Student: The target is the bacterial large ribosomal subunit protein uL29: MSKIADFKELTIKELEARKSELRHEAFNLRIQQQGGQLEKPHLLRSIRRDAARIETVLAEKRNAAKSAK

The starting antibody Fv, numbered sequentially along each chain, is: VH: QVQLQQSGPDVVRPGVSVKISCKGSGYDFTDHAMHWVKQSHAKSLEWIGVILPEFDYEKYNQKFKGKAAITVDKSSSTAYLELARLTSEDSAIYYCASDDPHGPMAYWGQGTSVTVSS VL: DIVLTQSPATLSVTPGDSVSLSCRASQTINIILHWYQQKSHESPRLLIKYATRLESGIPSRFSGSGSGTDFTLSINSVETEDFGMYFCQQGRVFLSTFGAGTKLELK

A model of the two together, with the target as the first chain:
């Protein structure tokens, strides 16, 4: 899922919703991994990376909103 | 320009399998999720499942586990939906749909009609 | 599974009327709710993403509102090309569901 450039086009609310979705899926995949059922461990790593990218974009947008005050 | 081209209609007997293809073009096929959606005669839409081509990872609606198998051929930018042990309840239009970089299903194939008749 | 309940099932109107279509989720889905239009003999078409964001190329008479569990699609001054089915979707990539649809038809 290579959508990092597209994250900058999302609003703060949309990014928060996407982060929540990815966090939910990462939790589900960790359960599968603990049970030895996760056949695609690179997927879990990619989801965690995307969540971190979203956090970075959120911080940038939140800081820009503060500066505009 | 993004295009999802599906295979043509199938008329089949009960008990056989069919395999529907969906070829994507005009975008990076491996970077986007591909969804499959069933539209029955009652016009309702049912989400069958998704494949992430980069990871060859698929996830199914529980209703379709054992009925549907989603696969991908990255070299030809083509996704497949295989439906097993067909009954009259499987007669429907089947769509592939690719996600938008912003999340929703922005691109849809033209649909593939499957008719199961004796 | 998250159930989406659309109402009404059918909405009969005259061109020029303004209408609202309801979609209600069985549990909160934040703003991950998308709306699609499907005309007779066509594939579904994305209208609105993330509850309120109008897709590029969609007429401005369409709008969306809501968050959490209650969502509305509004059409200001229905045109003849607007008749057809309207579906809401909770749009998680790994598990998605659709509402049963609302048919918008000529009175």
């Amino acid at each position: 899922m290579s959508k990092i450039a597209d994250f900058k086009e999302l609003t703060i609310k949309e990014l928060e919703a996407r982060k929540s979705e990815l966090r939910h899926e990462a939790f589900n995949l960790r359960i599968q991994q603990q049970g030895g059922q996760l056949e695609k461990p690179h997927l879990l790593r990619s989801i965690r990376r995307d969540a971190a990218r979203i956090e970075t974009v959120l911080a940038e947008k939140r800081n820009a909103a503060k500066s505009a005050k | 320009q993004v295009q999802l081209q599906q295979s043509g209609p199938d008329v089949v007997r009960p008990g056989v399998s069919v395999k529907i293809s969906c070829k994507g073009s005009g975008y990076d096929f491996t970077d986007h999720a591909m969804h499959w959606v069933k539209q029955s005669h009652a016009k309702s839409l049912e989400w069958i499942g998704v494949i992430l081509p980069e990871f060859d990872y698929e996830k199914y609606n529980q209703k379709f586990k054992g009925k549907a198998a989603i696969t991908v051929d990255k070299s030809s930018s083509t996704a497949y939906l295989e439906l097993a042990r067909l009954t009259s309840e499987d007669s429907a239009i089947y769509y592939c749909a690719s996600d938008d970089p912003h999340g929703p299903m922005a691109y849809w194939g033209q649909g593939t009609s499957v008719t199961v008749s004796s | 599974d998250i159930v989406l309940t659309q109402s009404p099932a059918t909405l009969s109107v005259t061109p020029g009327d303004s209408v609202s279509l309801s979609c209600r989720a069985s549990q909160t889905i934040n703003i991950i709710l998308h709306w699609y239009q499907q005309k007779s003999h066509e594939s579904p078409r994305l209208l609105i993403k993330y509850a309120t964001r109008l897709e590029s190329g969609i007429p401005s008479r369409f709008s969306g509102s809501g968050s959490g569990t209650d969502f509305t699609l509004s059409i200001n001054s229905v045109e003849t090309e607007d008749f057809g089915m309207y579906f809401c979707q909770q749009g998680r990539v790994f598990l998605s569901t659709f509402g049963a649809g609302t048919k918008l038809e000529l009175k």

Tutor: All structures and binding effects here are computed estimates, and none has been tested by experiment.

Student: What does heavy L52M do?

Tutor: Predicted binding is weaker, so leucine stays. In CDR-H2, L52 only grazes target M1 and L43. The methionine mutant has no reliable pose, so contacts cannot explain the drop.

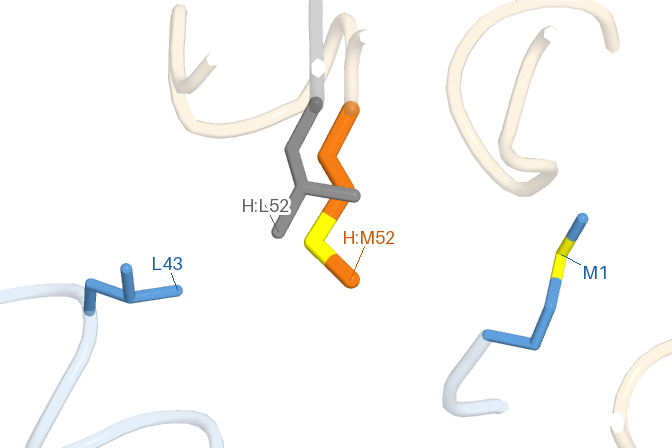
Heavy L52M is shown with the old side chain in gray, the new one in orange, and target M1 and L43 in blue. The close-ups each come from a single predicted structure, whose polar contacts are dashed; the text goes by what most predictions agree on, which may be fewer bonds.

Student: And light R53K, in CDR-L2?

Tutor: It ranks lower than the parent. The arginine lies against target E14, forms a salt bridge with it, and hydrogen-bonds to the backbone of target E9. Lysine cannot be placed with confidence, but the result suggests that positive charge alone is not enough.

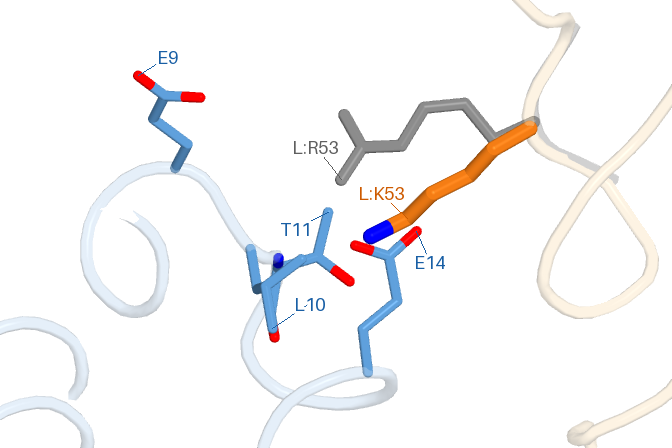
Light R53K is laid onto the parent's pose near target E9, L10, T11 and E14.

Student: What about light Y50R in the same loop?

Tutor: Computed binding goes down. The tyrosine rests against target E14 and R18, while the mutant's pose is uncertain. Arginine removes an aromatic ring and may bring positive charge close to R18, either of which could matter.

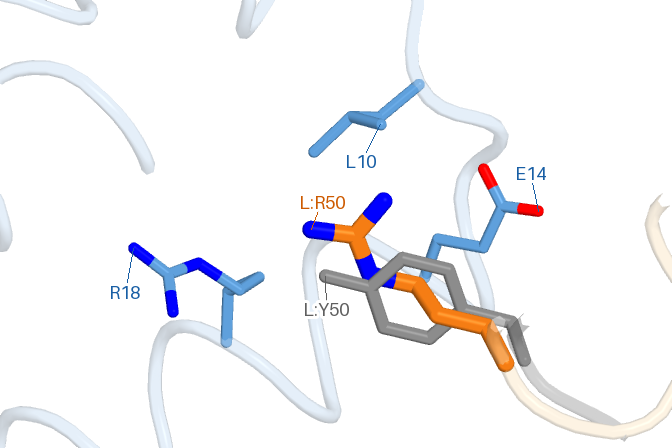
Light Y50R is overlaid on the parent's pose beside target L10, E14 and R18.

Student: How does heavy D31E fare?

Tutor: Predicted affinity is lower. This CDR-H1 aspartate just brushes target M1 and S2. Glutamate keeps the charge and adds a methylene, but with no dependable pose the cause is unclear.

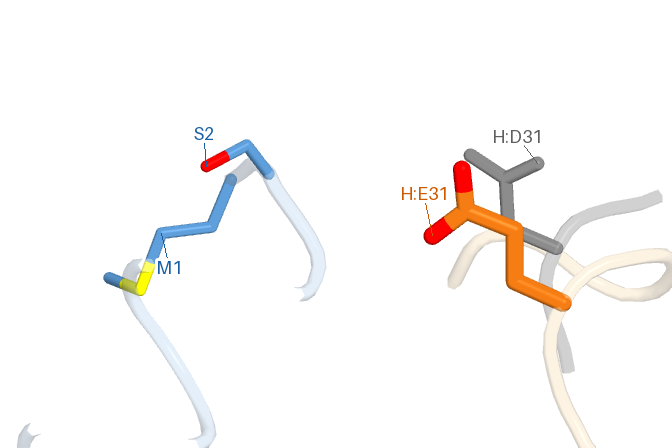
Heavy D31E appears with target M1 and S2.

Student: And heavy D31M?

Tutor: The modelled interaction gets weaker, and the starting design remains the parent. Methionine removes the charge near target M1 and S2, and again no trustworthy pose shows what replaces those faint contacts.

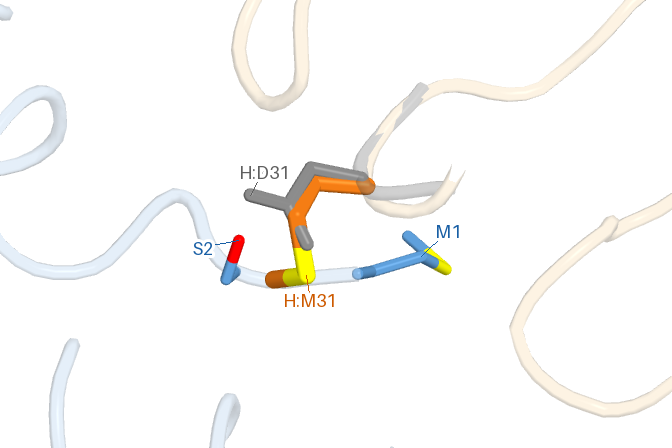
Heavy D31M is placed on the parent's pose next to target M1 and S2.

Student: What happens with light V93L?

Tutor: It ranks higher and becomes the parent. In CDR-L3, V93 hydrogen-bonds through its backbone to target E21, whereas the larger leucine only skims that residue. These contacts do not account for the gain.

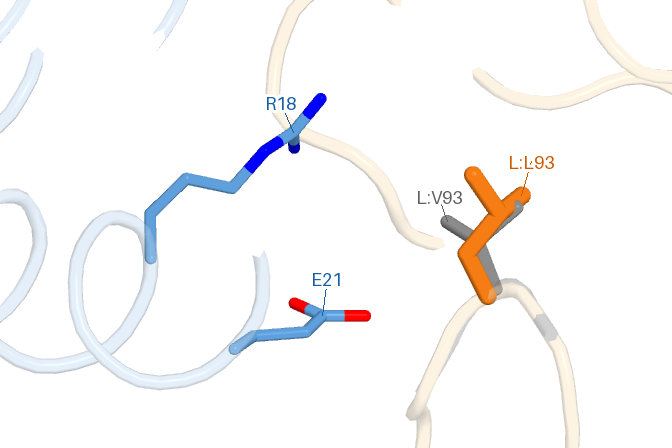
Light V93L is shown with target R18 and E21.

Student: What about light L93F?

Tutor: Predicted binding is about the same, so leucine is kept. Phenylalanine turns the glancing contact into packing against target E21 and H24, with a backbone hydrogen bond to E21. Elsewhere, heavy K59 gains a salt bridge to target E25, while heavy P101 loses contact with target D6. The changes may offset each other.

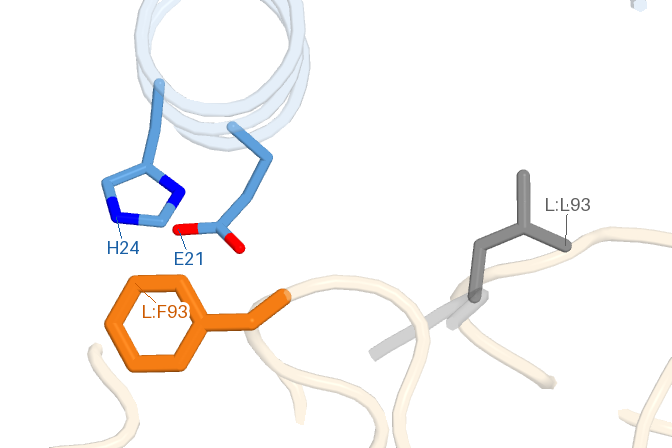
Light L93F appears beside target E21 and H24, with the parent laid onto the mutant's pose.

Student: And light G91V?

Tutor: Computed binding is essentially unchanged, and glycine stays. Neither residue makes a consistent contact with the target from this CDR-L3 position in these models.

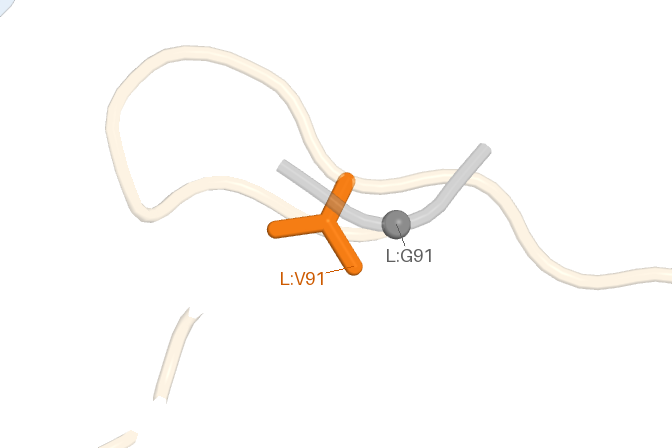
Light G91V is shown with no target residue near enough to draw.

Student: What does heavy D31K do?

Tutor: Predicted affinity is far lower. In the current parent, the backbone of D31 hydrogen-bonds to that of target M1, while the lysine mutant has no reliable pose. Glutamate, methionine and lysine differ in charge but are all longer than aspartate, so a short side chain may suit this loop.

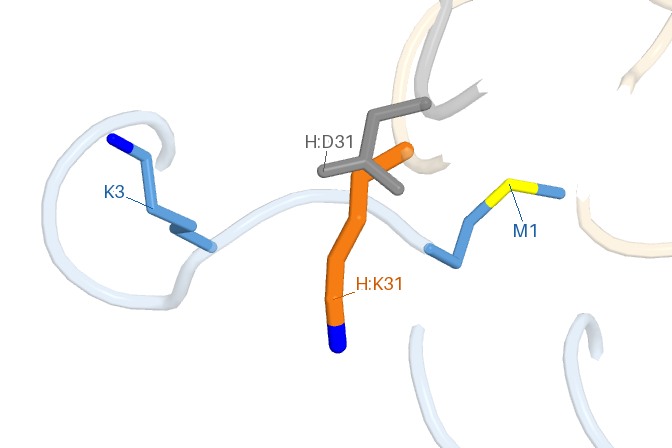
Heavy D31K is drawn with target M1 and K3.

Student: And heavy D100K, in CDR-H3?

Tutor: Predicted binding is stronger, and this mutant becomes the parent. The aspartate has no lasting target contact, but lysine packs against target D6 and forms a salt bridge with it. Replacing an acid with a longer, basic side chain plausibly suits that acidic spot.

Nearby contacts shift too. Heavy P101 moves from target D6 to M1, heavy H102 trades its contacts with target E9 for packing against F7, and heavy E54 gains a hydrogen bond to the backbone of target M1.

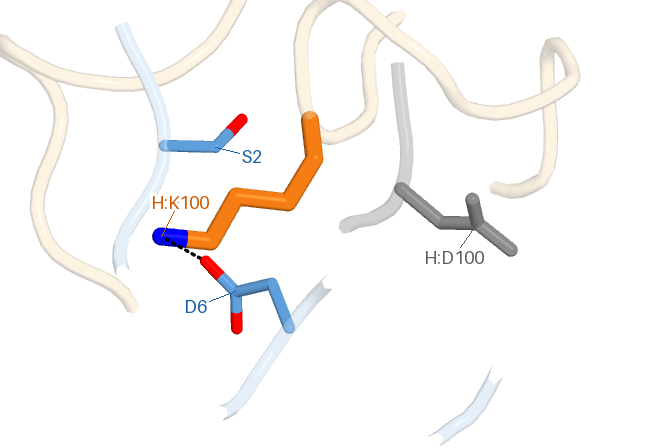
Heavy D100K appears beside target S2 and D6.

Student: How does light Y50W compare?

Tutor: It ranks about level with the parent, which keeps tyrosine. Y50 contacts target L10, E14 and R18 and hydrogen-bonds to R18, while tryptophan retains only the E14 packing. Heavy Y57 gains contact with target L29, but CDR-H3 loses packing against target D6 and M1 and a backbone hydrogen bond to R18. Another aromatic ring seems tolerable despite those losses.

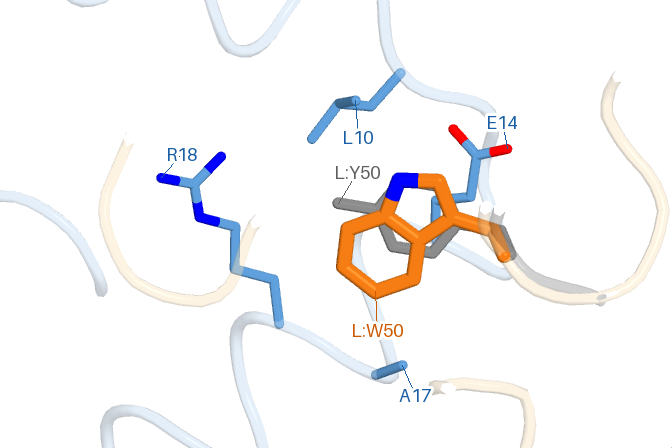
Light Y50W is shown among target L10, E14, A17 and R18.

Student: What about heavy H102P?

Tutor: The modelled interaction gets weaker. The histidine sits against target F7, L10 and R18, hydrogen-bonding to S2 and, through its backbone, to R18. Proline touches only target D6 and F7, and heavy K100 loses its salt bridge to D6. Proline restricts the backbone and lacks an amide hydrogen, so it may disturb CDR-H3 more than new packing by heavy L52 and light R53 can repay.

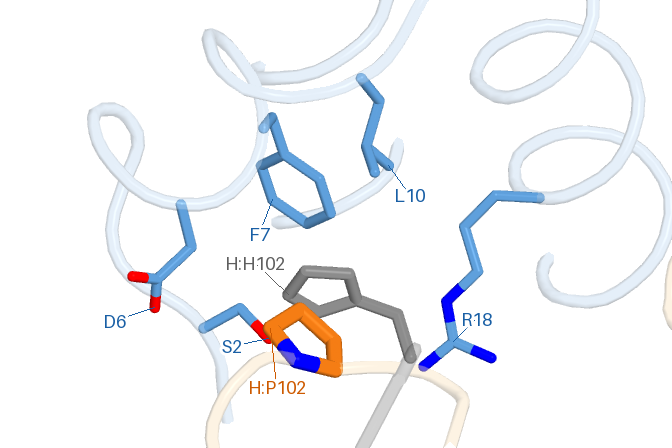
Heavy H102P is drawn with target S2, D6, F7, L10 and R18.

Student: And heavy H102Y?

Tutor: Computed binding goes up, and the mutation is carried forward. Tyrosine keeps the packing against target F7 and R18 and the backbone hydrogen bond to R18. It gives up the L10 contact and the S2 hydrogen bond, but now packs against target M1, S2, L22 and D50 and hydrogen-bonds to D50. The larger ring probably fills this partly hydrophobic site better, with its hydroxyl able to reach the acid.

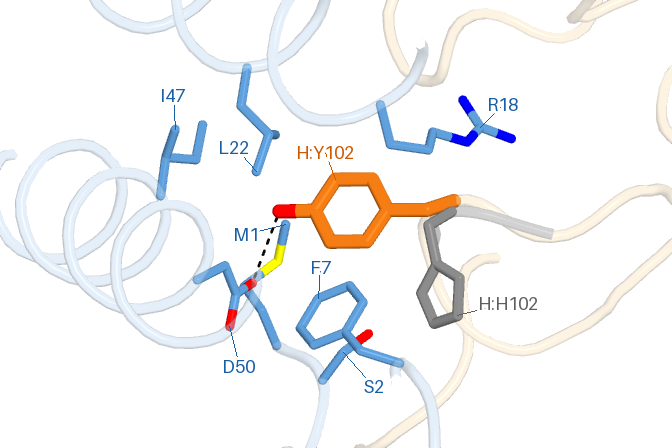
Heavy H102Y is shown with target M1, S2, F7, R18, L22, I47 and D50.

Student: What does light Y50S do?

Tutor: Predicted affinity is lower. Serine touches and hydrogen-bonds to target E14, but lacks tyrosine's contacts with target L10 and R18. Light G91 also loses a backbone hydrogen bond to R18, light F94 loses target I47, and heavy Y102 loses target S2. Since tryptophan is tolerated while serine and arginine are not, aromatic bulk may matter more than any particular hydrogen bond.

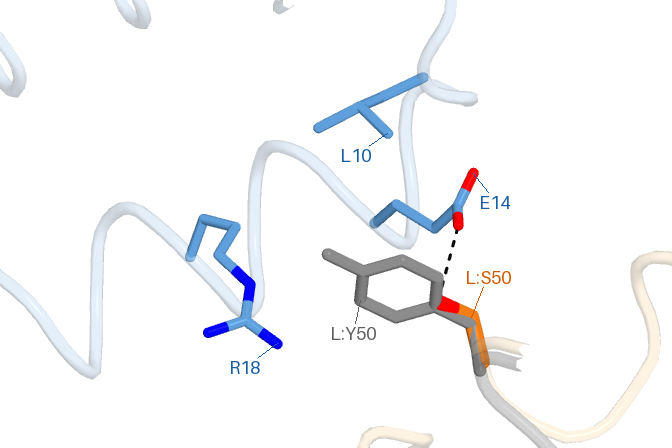
Light Y50S appears with target L10, E14 and R18.

Student: How about light R53E?

Tutor: It ranks far lower. Arginine's packing and salt bridge with target E14 give way to two negative charges close together, so repulsion probably compounds the lost attraction.

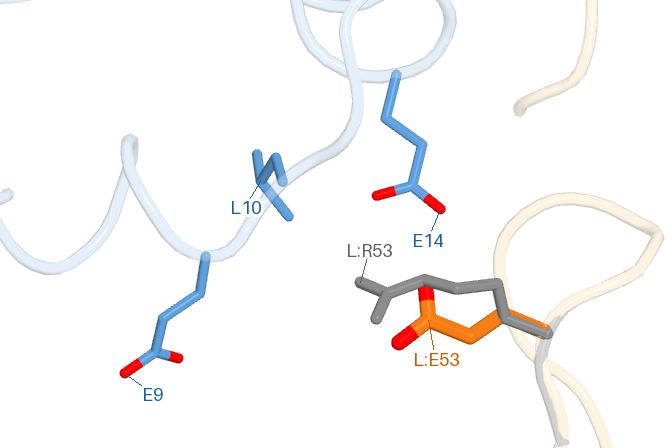
Light R53E is drawn near target E9, L10 and E14.

Student: And light R53K on this parent?

Tutor: Predicted binding is much weaker. Lysine keeps the salt bridge to target E14 and adds a hydrogen bond to the backbone of target E9, but no longer packs against E14. Heavy F55 gains a backbone hydrogen bond to target K40, and heavy Y102 loses contact with target S2. Arginine's broad guanidinium group may fit better, though the contacts do not fully explain so large a drop.

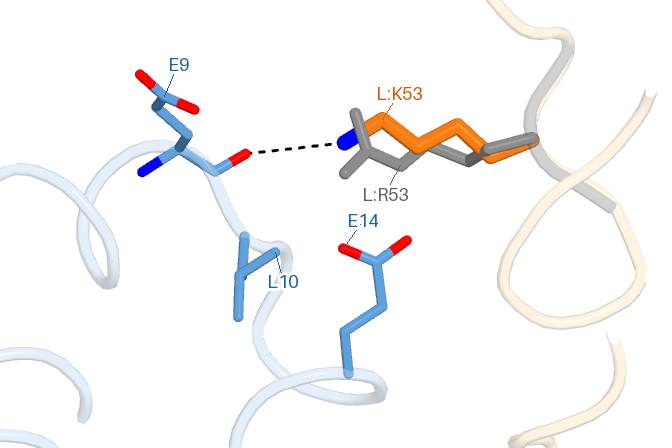
Light R53K is shown beside target E9, L10 and E14.

Student: What happens with heavy Y102D?

Tutor: Computed binding goes down sharply. Of tyrosine's wide network, aspartate keeps only the packing against target R18. Heavy L52 also loses target M1, and R18 loses its contact with light I32 and its hydrogen bond with light Y50. A short acid probably leaves the site underfilled and is a poor partner for target F7, L22 and D50.

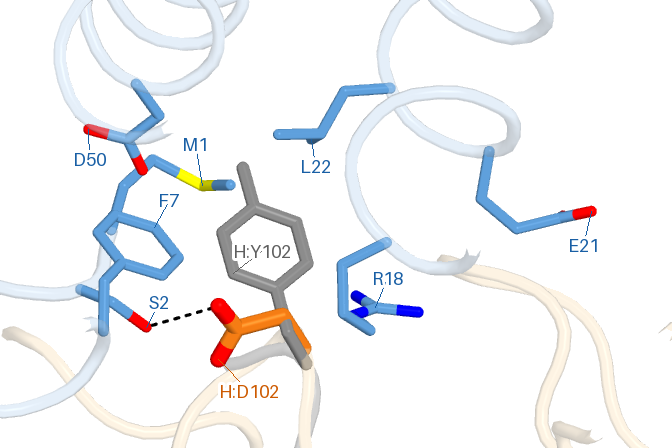
Heavy Y102D appears with target M1, S2, F7, R18, E21, L22 and D50.

Student: Which design is best overall?

Tutor: The one carrying light V93L, heavy D100K and heavy H102Y. It ranks far higher than the start, and its interface is predicted with confidence. Its sequence is: VH: QVQLQQSGPDVVRPGVSVKISCKGSGYDFTDHAMHWVKQSHAKSLEWIGVILPEFDYEKYNQKFKGKAAITVDKSSSTAYLELARLTSEDSAIYYCASDKPYGPMAYWGQGTSVTVSS VL: DIVLTQSPATLSVTPGDSVSLSCRASQTINIILHWYQQKSHESPRLLIKYATRLESGIPSRFSGSGSGTDFTLSINSVETEDFGMYFCQQGRLFLSTFGAGTKLELK

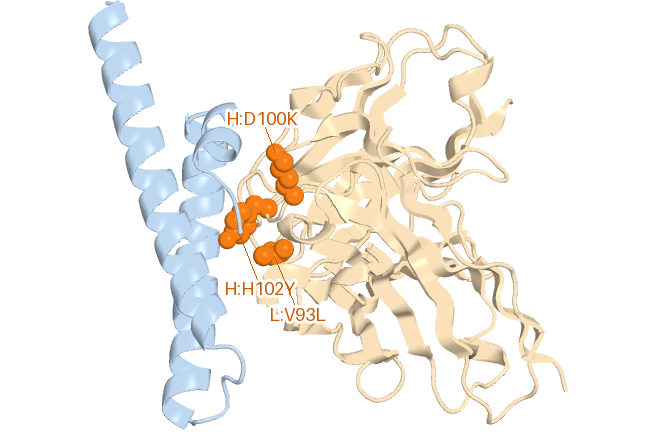
The final complex shows the target in pale blue and the binder in pale orange, with side chains that differ from the start as orange spheres.

Student: So what does this target want from a binder?

Tutor: The predictions favor aromatic residues around target R18. Tyrosine at heavy 102 reaches from there to target F7, L22 and D50, and tyrosine at light 50 covers target L10, E14 and R18, with tryptophan about as good overall. They also favor basic residues facing the target's acids: lysine at heavy 100 for D6, and specifically arginine at light 53 for E14. At light 93, leucine outranks valine and phenylalanine does about as well, for unclear reasons.

Around these positions, heavy E54, F55 and Y57 together cover target M1, K40, H42, L43 and S46, while CDR-L1 and CDR-L3 line the target helix from K13 to E25. Most of those supporting residues are not varied, so their preferences remain open.

The predictions argue against proline or aspartate at heavy 102, serine or arginine at light 50, glutamate or lysine at light 53, and methionine at heavy 52. They also favor keeping aspartate at heavy 31 over the longer side chains tried, even though it makes little contact with the target.